# Designing a minibinder for a DUF1573 domain-containing protein

Target, a DUF1573 domain-containing protein from Bacteroidota: MKKLFSILAMVFGLSLGLSAQESTIPNPDPNAPDIKFENETLDYGVIEFDANGIREFKFTNTGKTPLTITSVTGECGCTATTIDGKPGWPQEPILPGKSGVIKVKYDTKREGRFEKNVTVASNAKFATKKIRIKGEIKAKPATGEN

Starting minibinder: ESLKEILQKLLKAMEKEYFAMQNAMTRIAEKIEKKDKNDDDDVDELIYEYQMLARMQSELRRMIEALQELLKALD

Structure prediction before any mutation:
């Protein structure tokens, strides 16, 4: 405990200059979990204005130790990763060989074409993984009448 | 003792702590698996502890990566 605290204090200042950039350095644990997505891009297609914007990314832990997702972040306010006040990703560890889903919600009141990144942070071999959503939201239906 | 040698010792100590945290997290993950079958268990508390350790381990990982880059620059 004291040794861990001392190490964290000494190196904390060193890490402040290394902002949240995607890391190319693999996890020091050779048995680190690995996250494999069934599809790294989900295409909504062309959908109606204000349609259901919730979609799921299915993934599997293909490593040998428990996988933990620590955060899922959308590119802008257009893409929510907290749905009904709850994180859209599993809070429990994902054991080797097991699968889970990450839920995202696009704001389908935003007409037009979109393509947005979603960043997944975890204890996997590479600390961050980018996945994408894309599609097109039809124009709002006419509300007036003659 | 040179600066490089001091930093290499620090890196090895940080890696040891990283593995110790992974072992602790694995033990908690096993407890969570066993408790999912009980109506009365406190699995939410275990998940909270696990998530806290995972976040601390993520920060330690960033520090390890930063130190590795610094050591490369000293070569």
């Amino acid at each position: 405990m004291k040794k861990l605290f001392s190490i964290l204090a000494m190196v904390f200042g060193l890490s402040l200059g290394l902002s949240a950039q995607e890391s190319t350095i693999p996890n020091p644990d050779p048995n680190a979990p690995d996250i494999k997505f069934e599809n790294e891009t989900l295409d909504y297609g062309v959908i109606e204005f204000d349609a259901n914007g919730i979609r799921e990314f299915k993934f599997t832990n293909t490593g040998k130790t428990p996988l933990t997702i620590t955060s899922v972040t959308g590119e802008c306010g257009c893409t929510a990763t907290t749905i009904d006040g709850k994180p859209g990703w599993p809070q429990e560890p994902i054991l080797p060989g097991k699968s889970g889903v990450i839920k995202v919600k696009y704001d389908t009141k935003r007409e037009g074409r979109f393509e947005k990144n979603v960043t997944v942070a975890s204890n996997a071999k590479f600390a961050t993984k980018k996945i994408r959503i894309k599609g097109e939201i039809k124009a709002k239906p006419a509300t007036g009448e003659n | 003792e040179s600066l490089k040698e001091i930093l290499q010792k620090l890196l090895k100590a940080m890696e040891k702590e990283y593995f110790a945290m992974q072992n602790a997290m694995t033990r908690i993950a096993e407890k969570i698996e066993k408790k999912d079958k009980n109506d009365d268990d406190d699995v939410d508390e275990l998940i909270y502890e696990y998530q806290m350790l995972a976040r601390m381990q993520s920060e330690l990982r960033r520090m390890i990566e930063a130190l590795q880059e610094l050591l490369k620059a000293l070569d």

Every structure and outcome here is predicted by a model, not measured experimentally.

## Trial 1

What happens when the binder's second helix takes the swaps I47M/R61L?

Prediction: Binding is expected to be weaker, so the start remains the working design. Binder I47 rests against target Q91 and E92, while binder R61 contacts target N27 and A127 and hydrogen-bonds to the backbone of A124 and K125. Leucine's side chain cannot make those bonds, but the variant cannot be placed reliably, and neither swap can be blamed alone.

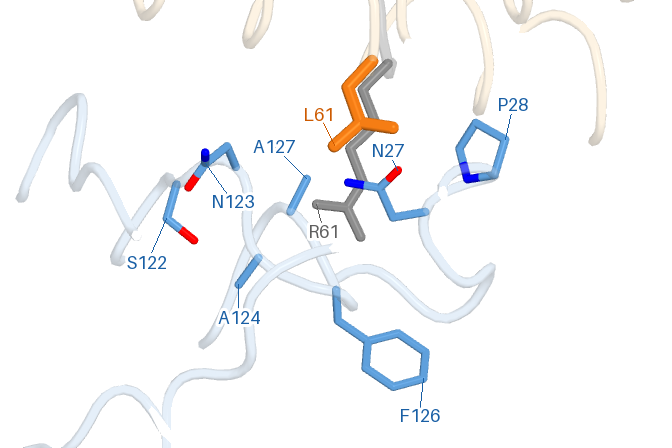
Binder swap R61L, old side chain gray and new orange, with target residues including N27, A124 and A127 in blue. The close-ups each come from a single predicted structure, whose polar contacts are dashed; a bond that most other predictions lack is treated as absent in the text.

## Trial 2

How does F19I, in the first helix, fare?

Prediction: It is superior by the score and joins the working design. Phenylalanine lies against the target's P28, D29 and P30; isoleucine keeps P28 and D29. Binder E15 and Q68 now reach target P28 and I25 respectively, and binder Q22 hydrogen-bonds to target N123. The smaller side chain may let the binder settle closer.

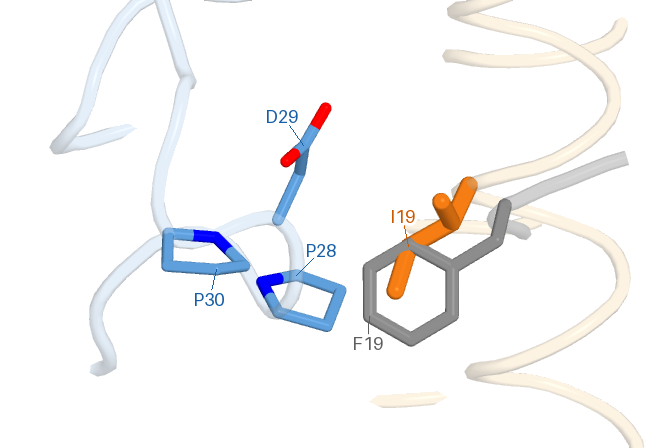
F19I with target P28, D29 and P30.

## Trial 3

What follows from T26Y/Q51H, one swap in each helix?

Prediction: The variant is predicted to bind more weakly and is dropped. Tyrosine keeps threonine's contact with target P66 and adds T65. Histidine retains glutamine's hydrogen bond to the target's Q91 backbone and also leans on that residue. Binder Q22 gains target T65, but binder A54 loses target T68. These mixed changes reveal no clear culprit.

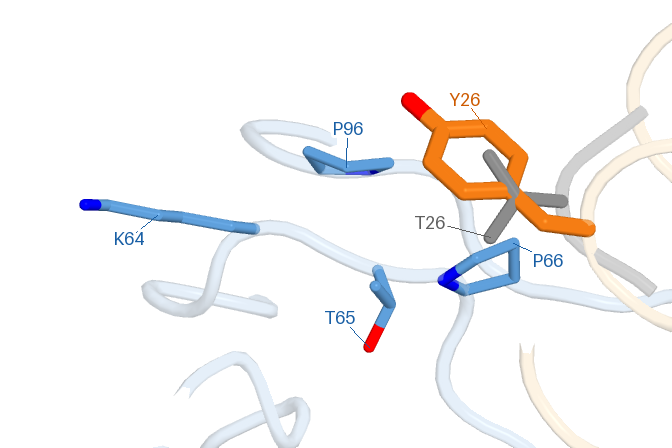
T26Y with target K64, T65, P66 and P96.

## Trial 4

What does removing a second-helix charge with R62Q do?

Prediction: The swap is predicted to be tolerated, without benefit, and is not kept. Arginine rests on target S19, whereas glutamine only grazes L18 and S19, and binder M63 loses target V11. These contacts seem to matter little.

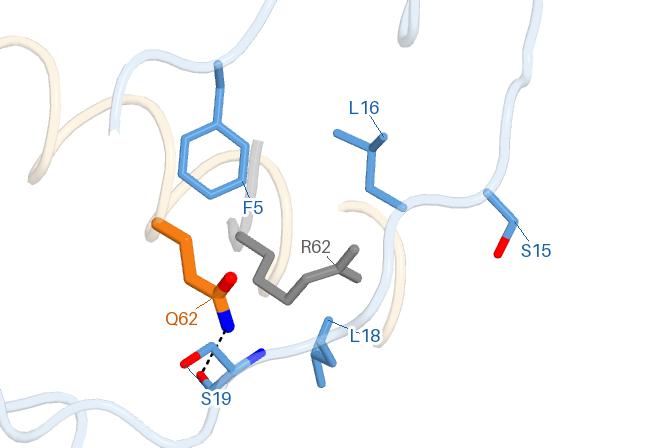
R62Q with target residues including L18 and S19.

## Trial 5

How does a more flexible hydrophobic side chain, L67M, suit the second helix?

Prediction: Computed binding is about the same, so leucine stays. Either side chain meets target V11. Binder A54 and M63 lose target T68 and V11 respectively, at no evident cost.

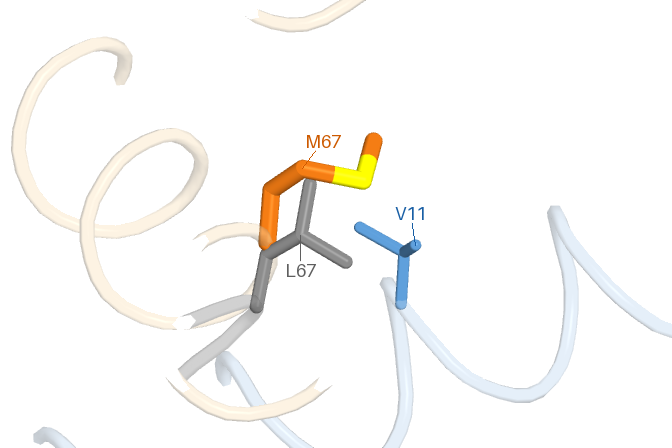
L67M with target V11.

## Trial 6

What about A66E/Q68S, on either side of that leucine?

Prediction: The pair is level by the score and is set aside. Alanine sits against target L14 and S15, while glutamate merely brushes S15 and S19. The short serine nearly loses glutamine's contact with target I25. Close packing here appears dispensable.

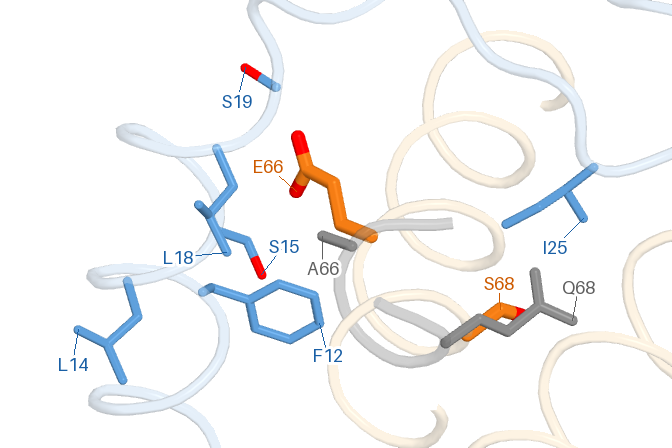
A66E/Q68S with target residues including L14, S15, S19 and I25.

## Trial 7

What if Y18R trades a first-helix aromatic ring for a positive charge?

Prediction: The swap is predicted to be severely damaging, and tyrosine stays. Binder Y18 hydrogen-bonds to target N27 and lies against N27 and P28. With arginine, no dependable binding arrangement emerges. A rigid ring with a polar tip probably fits this proline-containing loop as a flexible, charged chain cannot.

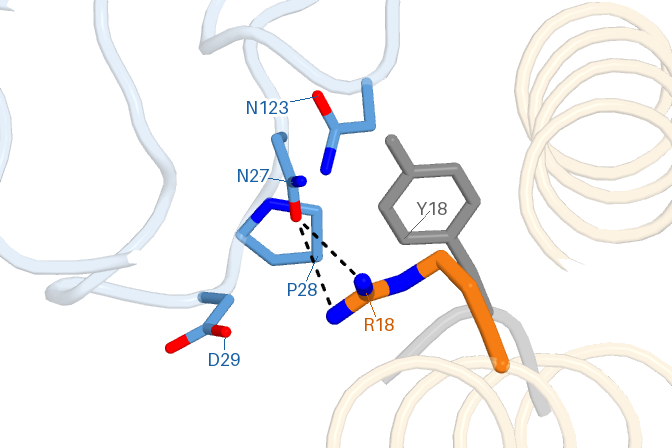
Y18R with target N27, P28, D29 and N123.

## Trial 8

How does the second helix respond to a small polar residue, R61T?

Prediction: Modelled binding is far weaker, so arginine remains. The complex becomes too uncertain to assign contacts. Threonine is probably too short to reproduce arginine's packing against target N27 and A127 and its bonds to the A124 and K125 backbone.

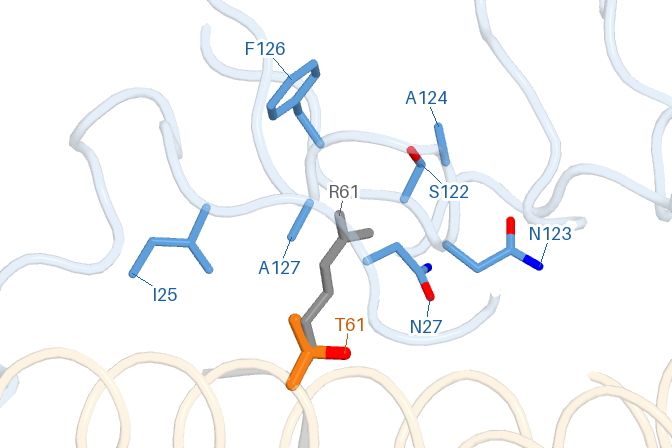
R61T with target residues including N27, A124 and A127.

## Trial 9

What does reversing the neighbouring charge with R62E do?

Prediction: Expected binding hardly changes, and the working design stands. Glutamate gives up arginine's contact with target S19 and finds no lasting partner, while binder L10 gains target L4. As with R62Q, the positive charge here looks unnecessary.

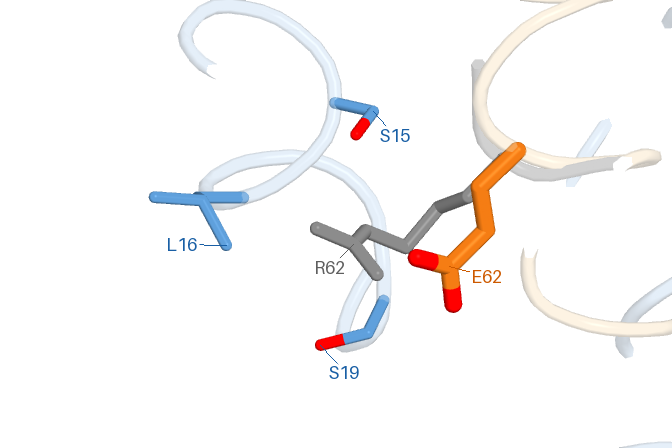
R62E with target S15, L16 and S19.

## Trial 10

What comes of the charge reversal R61D?

Prediction: It is far inferior by the score and is discarded. Aspartate only skims target P28 and A127, without arginine's backbone hydrogen bonds. Binder E65 loses its packing against target I25, although binder Y18 gains target D29. Backbone carbonyls need hydrogen-bond donors, and leucine, threonine and aspartate all lack a donor with arginine's reach, a plausible shared weakness.

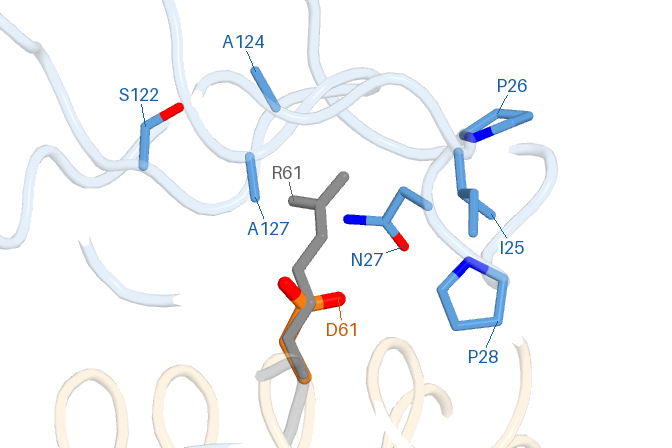
R61D with target residues including N27, P28, A124 and A127.

## Trial 11

What happens when Q51M replaces a second-helix amide with a nonpolar chain?

Prediction: The variant is predicted to bind more tightly and becomes the working design. Glutamine's hydrogen bond to the target's Q91 backbone disappears, but methionine nestles against target T68, Q91 and E92. Broader packing seems to outweigh the lost bond.

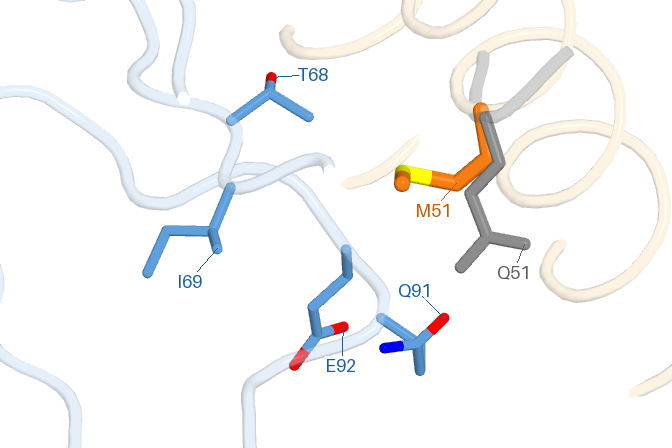
Q51M with target T68, I69, Q91 and E92.

## Trial 12

What is the effect of I28L in the first helix?

Prediction: It is neutral by the score and is not adopted. Neither isomer makes lasting contact with the target, which probably explains the indifference.

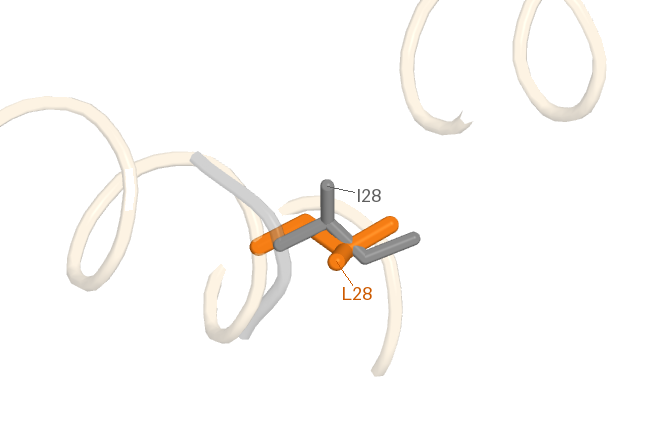
I28L, with no target residue near enough to draw.

## Trial 13

How does lengthening a second-helix side chain with S58R play out?

Prediction: Computed binding stays much the same, and serine is retained. Serine only grazes target T70, whereas arginine lies against T70 and A121. The contacts do not explain why the added packing brings no gain.

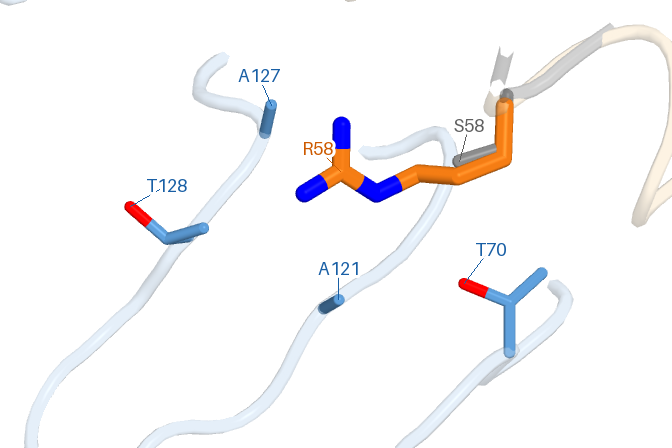
S58R with target T70, A121, A127 and T128.

## Trial 14

What does K72Q do near the end of the second helix?

Prediction: It roughly ties with the working design by the score, so lysine stays. Neither residue engages the target steadily. Binder L3 and L7 lose target I7, and binder A66 loses target L14, suggesting that these contacts contribute little.

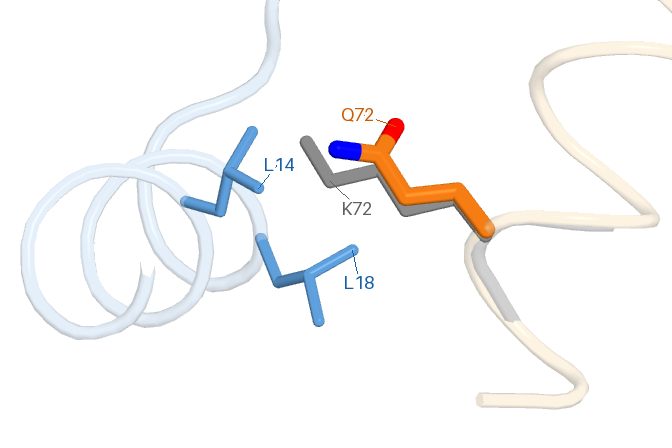
K72Q, with the old binder overlaid on the new pose, and target L14 and L18.

## Trial 15

How does the first helix fare with Q22S/D36K?

Prediction: The pair is predicted to be advantageous, and both swaps enter the working design. Glutamine's hydrogen bond to target N123 gives way to serine's with target D29. Aspartate has no steady partner, but lysine forms a salt bridge with the negatively charged target E92. Binder R61 also gains a hydrogen bond to the target's S122 backbone. Either swap could help; neither is tested alone.

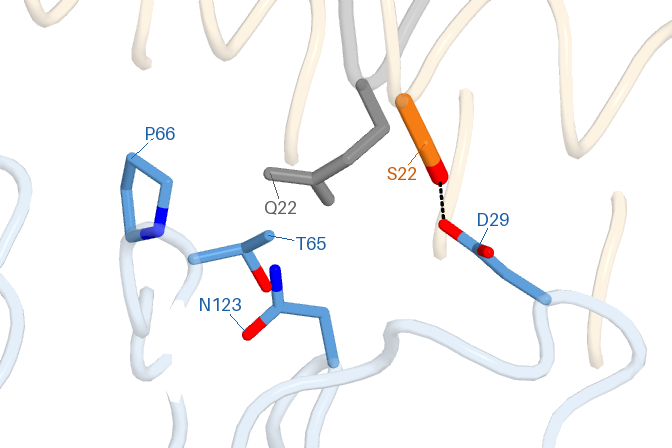
Q22S with target D29, T65, P66 and N123.

## Trial 16

What results when L60F adds an aromatic ring to the second helix?

Prediction: Modelled binding is essentially unchanged, and leucine is kept. Neither side chain holds a contact with the target, so the ring apparently has nothing to add.

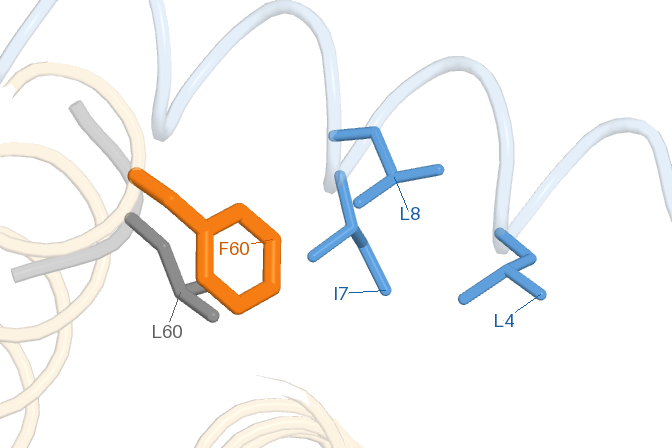
L60F with target L4, I7 and L8.

## What the predictions favor

The best design overall carries F19I/Q22S/D36K/Q51M. It is far superior to the start by the score, and its interface is predicted with confidence.

Final minibinder: ESLKEILQKLLKAMEKEYIAMSNAMTRIAEKIEKKKKNDDDDVDELIYEYMMLARMQSELRRMIEALQELLKALD

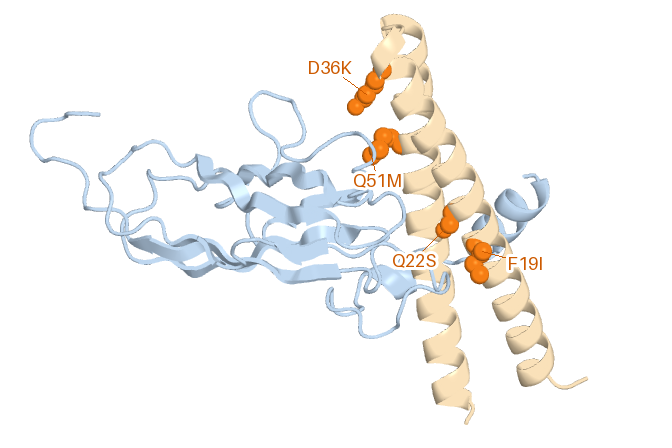
The whole final complex, target pale blue and binder pale orange, with side chains that differ from the start as orange spheres.

The predictions favor a binder anchored on the target's loops by Y18 and R61. Binder position 18 suits a hydrogen-bonding aromatic residue against target N27 and P28. Position 61 suits a long hydrogen-bond donor that reaches the target backbone at S122, A124 and K125.

Around these anchors, they favor a compact hydrophobic residue at binder position 19, beside target P28 and D29, and a flexible nonpolar one at 51, against target T68, Q91 and E92. A small hydroxyl-bearing residue at binder position 22 and a positive charge at 36 are favored together, facing the target's acidic D29 and E92.

The predictions argue against arginine at binder position 18, shorter replacements at 61, and the T26Y/Q51H combination. The swaps tried at binder positions 28, 58, 60, 62, 66, 67, 68 and 72 make little difference, so the fit against the loops deserves attention first.